The target is a bacterial Ig-like domain-containing protein from Pseudomonas.

Target sequence: MSVDKNAVPAITSVKDDQGSEIPNGGATTATSVQLNGLAGAGENVQILDGVVVRGQVVATAAGHWALSLTGLTRAPHSITARGEAGFSPARTFTVIAGK

Starting binder: SEKELKREMERLVKRMEEITEGGGASEEDIREQERLIKEYARLMEKLKDKKEAEALYQIMLDYLDFAKRAREIFKALEENQ

The predicted pose of the binder on its target:
Amino acid sequence: MSVDKNAVPAITSVKDDQGSEIPNGGATTATSVQLNGLAGAGENVQILDGVVVRGQVVATAAGHWALSLTGLTRAPHSITARGEAGFSPARTFTVIAGK
Amino acid sequence: SEKELKREMERLVKRMEEITEGGGASEEDIREQERLIKEYARLMEKLKDKKEAEALYQIMLDYLDFAKRAREIFKALEENQ
């Protein structure tokens, strides 16, 4: 995926609190995740879960961004990243009960 | 007025936020989201510049689609208890 300024951001990985990738559409018992992605160099990126804004980050000069989300409810989550050109494809997962 | 349209659309988005924070995948939640998204689209069509509204509309549609799939996961977990 391109990192130029005219492209939407990308979400490149979603990892649980043990560092394991949560696949798109998958389930996890984790209530915290680490997001990593791409955007234009220095671009301000908004991170949404559904319609709820969860945070903002600024991509590095290399076009990388990262954000930790904590306190995730036991529910479906659909994460998108918003840049100047629009929204990334959604990265989805479901938080289920642990044990 | 356009300001009144935007205020009403913001109310619909806030209601969507409340549903998704409360779970979002019950049968009732899905039906309510469908209703809210339809009303949002109706109001959006009245805007002169709908670019931002269309982007958020697509986010809502994508969330709803995933919530329906996630409901199948929760139903399967309940049936295996």
């Amino acid at each position: 995926m391109s990192v130029d300024k005219n492209a939407v951001p990308a979400i490149t990985s979603v990892k649980d609190d043990q560092g394991s990738e949560i696949p798109n559409g998958g389930a996890t018992t984790a209530t915290s995740v680490q997001l990593n992605g791409l955007a234009g160099a220095g671009e301000n990126v908004q991170i949404l879960d559904g319609v709820v804004v969860r945070g903002q980050v600024v991509a590095t000069a290399a076009g990388h961004w990262a954000l930790s989300l904590t306190g995730l409810t036991r529910a479906p989550h659909s994460i998108t990243a918003r840049g100047e050109a629009g929204f990334s494809p959604a990265r989805t997962f479901t938080v289920i009960a642990g044990k | 007025s356009e300001k009144e349209l935007k205020r009403e659309m913001e109310r619909l988005v806030k209601r969507m936020e409340e549903i998704t924070e409360g779970g979002g995948a019950s049968e009732e939640d899905i039906r309510e989201q469908e209703r809210l998204i339809k009303e949002y689209a109706r109001l959006m069509e009245k805007l002169k510049d709908k670019k931002e509204a269309e982007a958020l509309y697509q986010i809502m549609l994508d969330y709803l689609d995933f919530a329906k799939r996630a409901r199948e996961i929760f139903k399967a977990l309940e049936e295996n208890q």

All structures and binding outcomes here are computational predictions, and none has been measured.

We begin by changing the binder's Thr20 to Ser, Tyr63 to Lys and Phe74 to Tyr. This variant's predicted grip on the target is far looser than before. In the starting binder, Thr20 grazes target Val52, Tyr63 rests on target Pro76, and Phe74 covers target Ala75, Pro76 and Thr94. The variant cannot be placed reliably, so we cannot single out a cause. The starting binder remains our parent sequence, the best design so far.

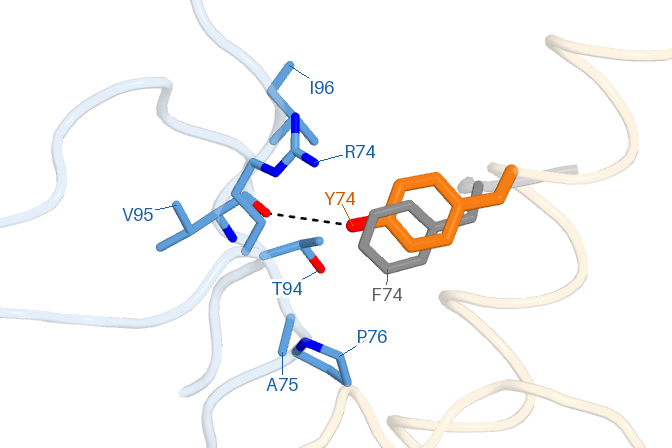
Binder Phe74 to Tyr, with the old side chain gray, the new one orange, and target residues including Ala75, Pro76 and Thr94 blue. Only one of the repeated predictions is pictured each time, with dashes for its possible hydrogen bonds; only those that persist from model to model count as bonds in the text.

Next come Glu17 to Leu, Thr20 to Arg and Ile73 to Leu. Binding-wise, this variant is predicted to be severely impaired. In the parent sequence, Glu17 on helix 1 lies against target Val51 and Val52, while Thr20 and Ile73 only brush the target. Leucine might seem a natural partner for valines, yet this combination yields no dependable complex, and we set it aside.

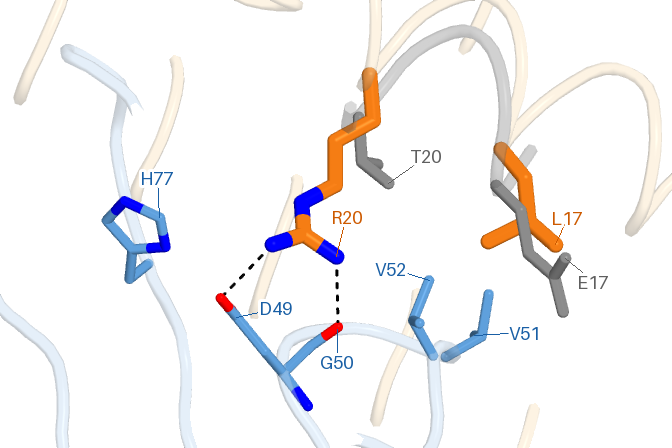
Binder Thr20 to Arg and Glu17 to Leu, near target Val51 and Val52.

If we change Ala55 to Tyr and Phe66 to Glu, the computed verdict is a large impairment. Both sit on helix 3, Ala55 against target Phe87, and Phe66 against target Pro76, His77, Thr92 and Phe93. No convincing bound arrangement emerges. Crowding at 55 or a partly buried charge at 66 could be responsible, and neither substitution is kept.

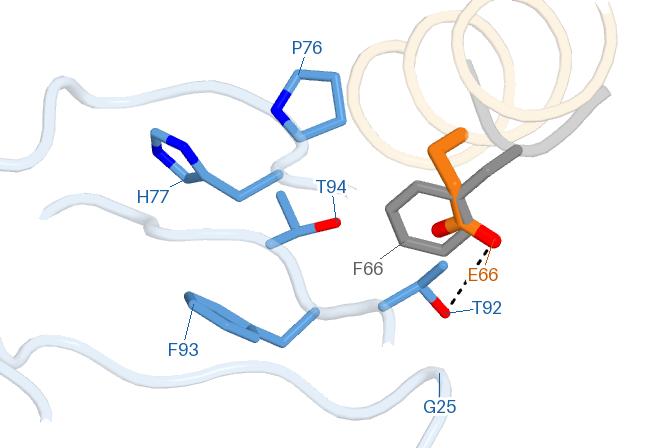
Binder Phe66 to Glu, with target Pro76, His77, Thr92 and Phe93.

Now take Val13 to Ile with Phe66 to Tyr. The modelled grip is tighter than before. Ile13 touches target Val51, just as valine does. Tyr66 stays against target Pro76, Thr92 and Phe93, and adds hydrogen bonds to the backbone of Phe93 and Thr94 and to the Thr94 side chain. This suggests that the target strand welcomes a polar partner, although Ile13 may also contribute. Both substitutions enter the parent sequence.

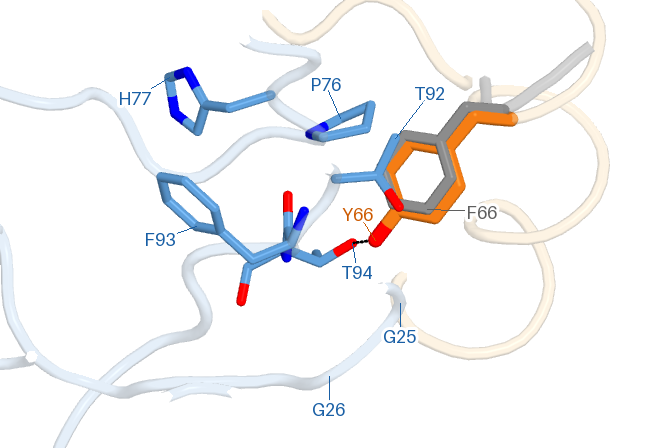
Binder Phe66 to Tyr, with target Pro76, Thr92, Phe93 and Thr94.

With Glu8 to Arg, predicted binding is essentially unchanged. Neither side chain at this helix 1 position makes lasting contact with the target, which probably explains why reversing the charge matters so little. We keep Glu8.

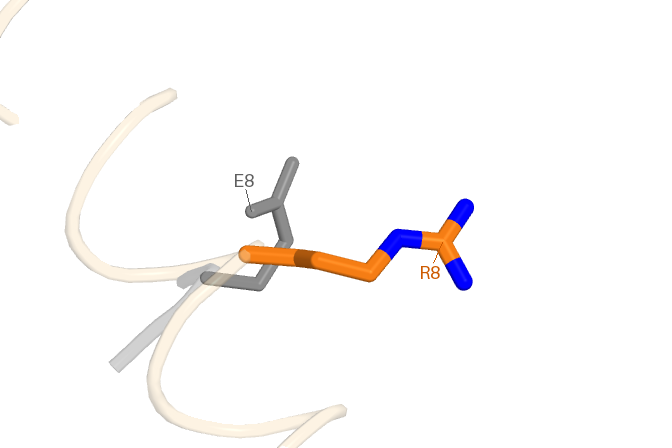
Binder Glu8 to Arg, with no target residue close enough to draw.

If we change Ala70 to Trp, the expected result is much weaker binding. The binder's small alanine sits directly against target Pro76, and with tryptophan there is no trustworthy placement. The likely reading is that a bulky indole cannot fit where helix 3 approaches the target so closely. Ala70 stays.

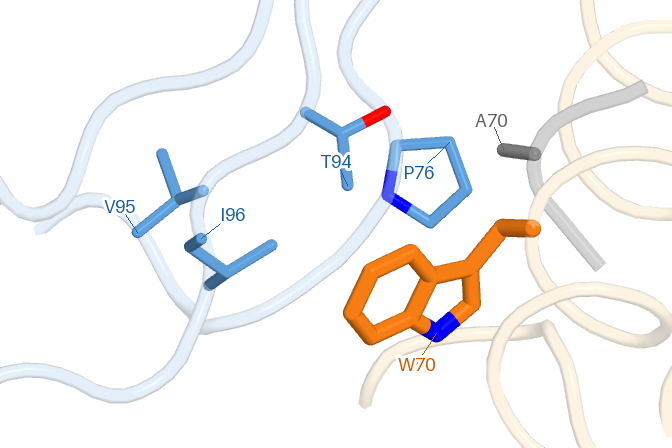
Binder Ala70 to Trp, beside target Pro76 and Thr94.

The variant pairing Thr20 to Trp with Ile59 to Thr has a far looser predicted grip. Where Thr20 only skims the target, Trp20 lies against its Asp49 and Val52. Meanwhile, Ile59 reaches target Thr80 and Phe87, but the smaller, more polar threonine retains only Phe87. Elsewhere, binder Ala67 gains target Pro76, and binder Phe74 trades target Ala75 for Ile96. Lost hydrophobic cover at 59 or excess bulk at 20 may outweigh the additions, and the parent sequence stands.

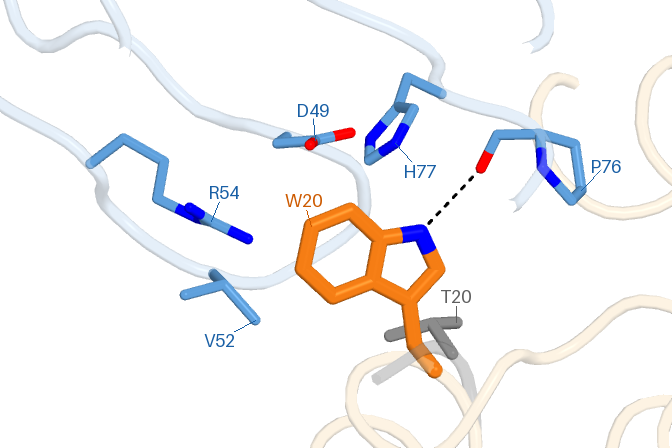
Binder Thr20 to Trp, near target Asp49 and Val52.

Consider Tyr63 to Phe, Ala70 to Pro and Ile73 to Val. In binding terms, the variant is computed to be badly impaired. In the parent sequence, Tyr63 meets target Gly50 and Pro76, Ala70 also meets Pro76, and Ile73 has no stable partner. The variant finds no reliable position and is dropped. Proline could distort helix 3, though losing the tyrosine hydroxyl may matter too.

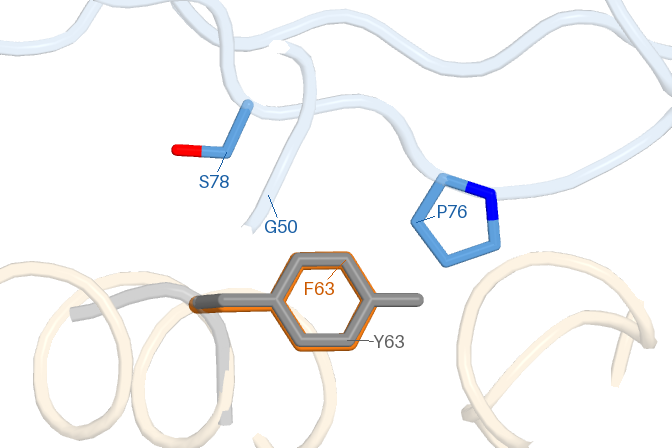
Binder Tyr63 to Phe, with target Gly50, Pro76 and Ser78.

If Tyr63 to Asn and Ala67 to Leu are introduced, the predicted verdict is a large impairment. Asparagine removes the ring lying over target Gly50 and Pro76, while leucine adds bulk where Ala67 just reaches that same proline. Either might spoil the fit, but without a credible complex we cannot tell. Neither goes forward.

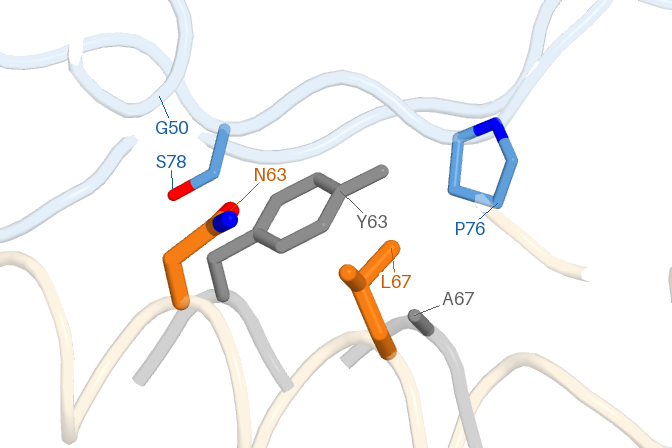
Binder Tyr63 to Asn and Ala67 to Leu, with target Gly50, Pro76 and Ser78.

Now we change Tyr66 to Gln on its own. The predicted grip is far tighter than before. Glutamine preserves contact with target Pro76, Thr92 and Phe93, gives up tyrosine's backbone hydrogen bonds, and bonds to the side chains of target Thr92 and Thr94. Binder Asp62, Ala67 and Ala70 gain contact with target Ala90, Pro76 and Thr94, respectively, although binder Phe74 loses target Ala75. A slimmer polar residue apparently lets the helix settle more closely. This variant becomes the parent sequence.

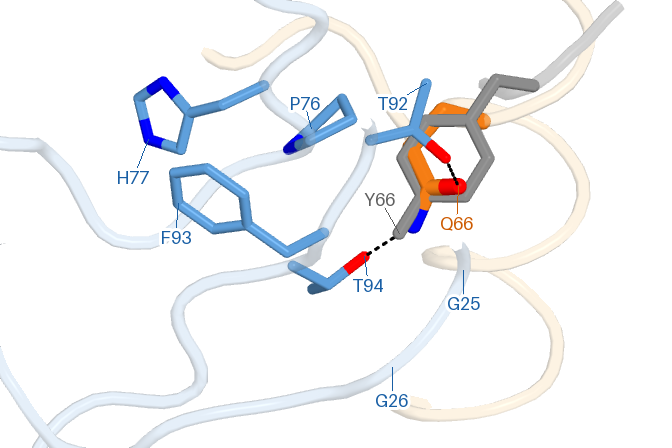
Binder Tyr66 to Gln, with target Pro76, Thr92, Phe93 and Thr94.

Next we pair Gly24 to Leu with Ile73 to His. Binding-wise, the variant is predicted to be far worse. Gly24, in a binder loop, grazes target Pro76, and Ile73 lightly touches target Ala27, Thr94 and Ile96. Afterwards, no clear binding geometry remains. Such faint contacts explain little, though the loop may need glycine's flexibility. We discard the pair.

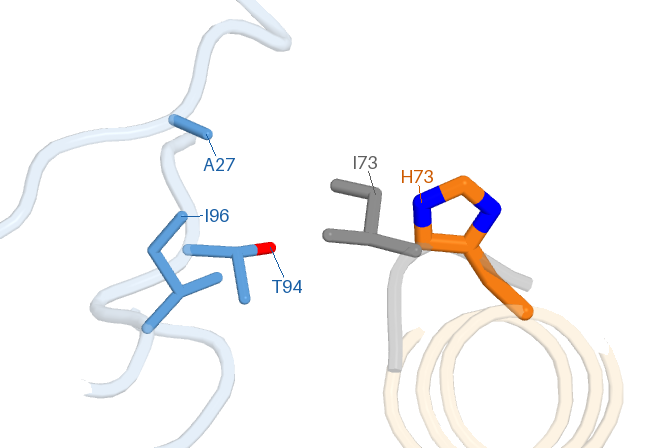
Binder Ile73 to His, near target Ala27, Thr94 and Ile96.

If we change Ala70 to Glu, the computed verdict is a steep loss of binding. Alanine now nestles against target Pro76 and Thr94, whereas the glutamate variant has no dependable placement. As with tryptophan, space is plausibly the problem, here with the added cost of burying a charge. We retain alanine.

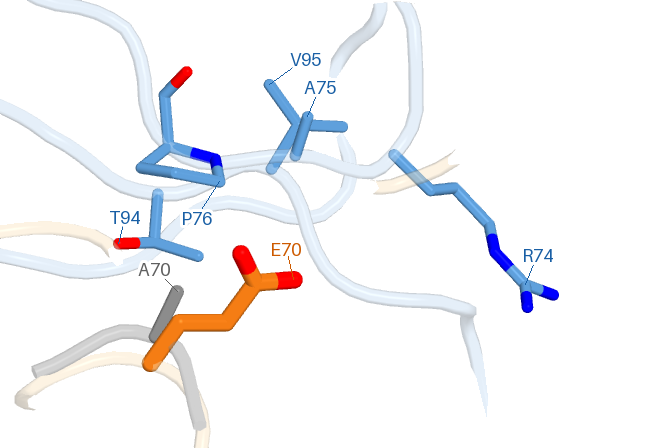
Binder Ala70 to Glu, beside target Pro76 and Thr94.

With Glu45 to Ser, Tyr57 to Phe and Gln66 to Asn, the modelled grip is tighter than before. Binder positions 45 and 57 have no persistent target contact in either form. Asn66, shorter than glutamine, still touches target Thr92 but exchanges the hydrogen bonds to the threonines for bonds to the backbone of target His77 and Phe93. That is an attractive explanation, but this variant does not isolate it. All three substitutions join the parent sequence.

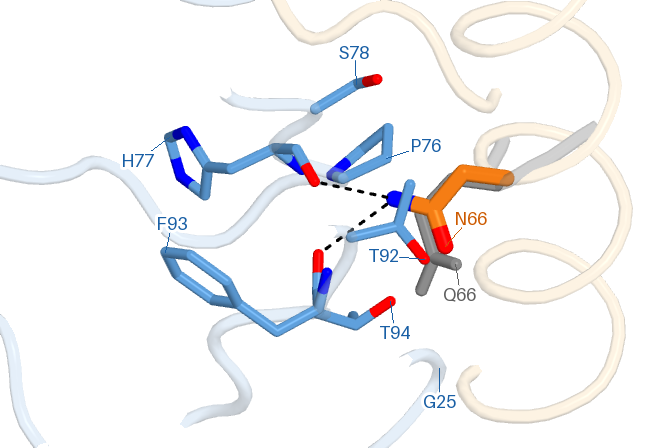
Binder Gln66 to Asn, with target His77, Thr92 and Phe93.

For Ala25 to Val with Phe74 to Tyr, predicted binding is greatly impaired. Binder residue 25 touches target Pro76 either way. Phe74 lies against target Arg74, Ala75, Thr94 and Ile96; tyrosine keeps the latter two and hydrogen bonds to the backbone of target Ala75 and Val95. Binder Tyr63 and Arg69 also gain hydrogen bonds, while binder Ala67 leaves target Pro76. Perhaps the new bonds fail to repay the cost of shedding water and disturbing the fit, but the contacts give no clear answer. The parent sequence stands.

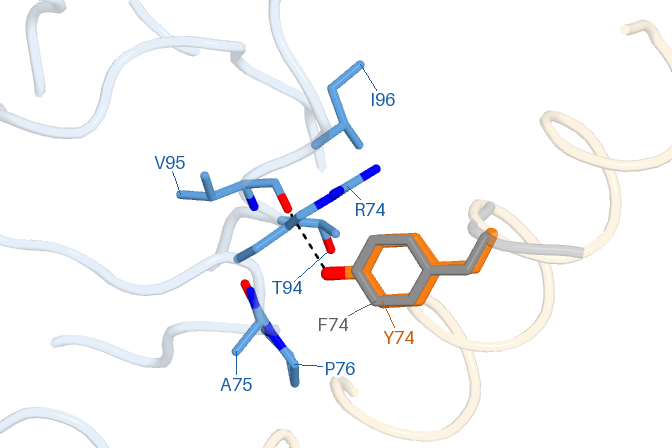
Binder Phe74 to Tyr, with target Ala75, Thr94, Val95 and Ile96.

If Glu21 to His and Leu77 to Arg are introduced, binding is expected to suffer heavily. Glu21 only brushes target Val52, while Leu77 makes a hydrophobic contact with target Ile96. The variant cannot be positioned with confidence and is not kept. A charge beside that isoleucine is a reasonable suspect, though the histidine may share the blame.

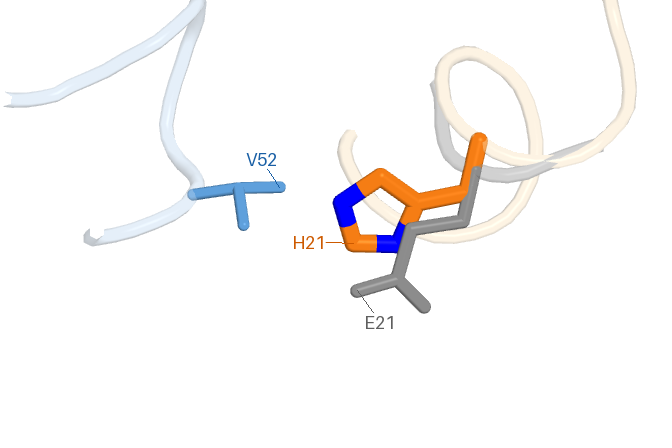
Binder Glu21 to His near target Val52, with the variant laid onto the parent sequence's pose.

Now take Met16 to Phe with Asn66 to His. The predicted grip is far looser than before. Phe16 rests on target Val51, which methionine hardly reaches. His66 keeps the backbone hydrogen bonds to target His77 and Phe93 and spreads onto Pro76, whose backbone now bonds to binder Tyr63. However, binder Glu52 loses its salt bridge with target Arg82, and binder Glu17 and Asp62 lose target Val51 and Ala90, respectively. The larger side chains may shift the binder at the expense of more distant contacts, and neither is retained.

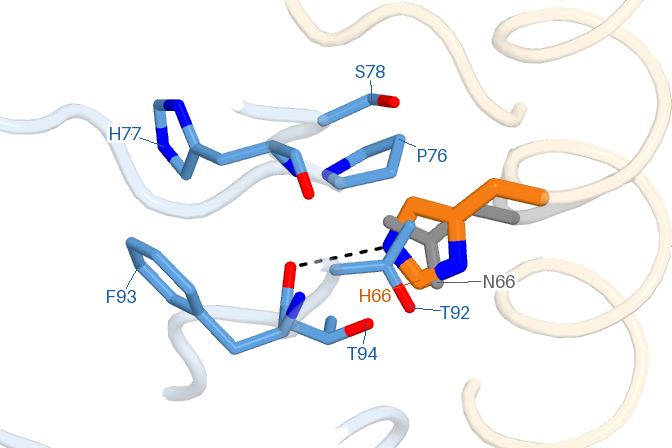
Binder Asn66 to His, with target Pro76, His77, Thr92 and Phe93.

The best design overall therefore carries Val13 to Ile, Glu45 to Ser, Tyr57 to Phe and Phe66 to Asn. It is predicted to bind far better than the starting binder, with a confidently modelled interface.

Final binder: SEKELKREMERLIKRMEEITEGGGASEEDIREQERLIKEYARLMSKLKDKKEAEALFQIMLDYLDNAKRAREIFKALEENQ

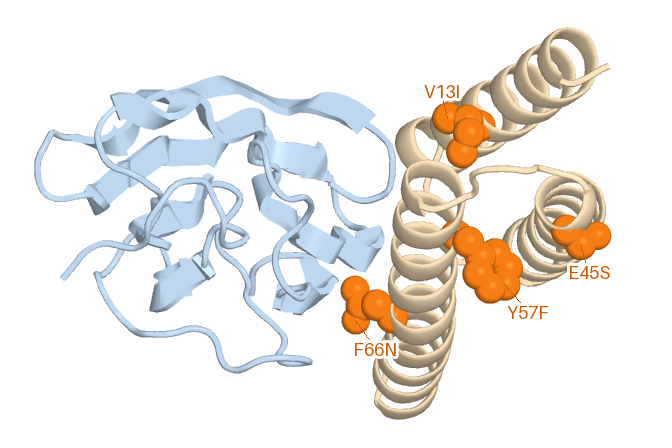
The whole final complex, with the target pale blue, the binder pale orange, and side chains that differ from the start as orange spheres.

So what does this target want? The predictions favor a closely seated helix 3 with a compact, neutral, hydrogen-bonding side chain at binder position 66. Glutamine gives the clearest evidence, and asparagine appears in the best design. Around target Pro76, they favor small alanines at binder positions 67 and 70, flanked by aromatic Tyr63 and Phe74.

Farther out, the favored binder sets hydrophobic Leu77 against target Ile96, Ala55 and Ile59 against target Phe87, and Ile13 and Met60 against target Val51. Its Glu17 and Thr20 cover target Val52, and its Glu52 pairs with target Arg82. These contacts are not tested individually.

The predictions argue most directly against bulk or charge at binder position 70. More tentatively, because the substitutions come in groups, they disfavor glutamate or histidine at 66 and replacing Tyr63, Phe74 or Leu77. Above all, they favor preserving the fit along the whole helix over collecting extra contacts at one spot.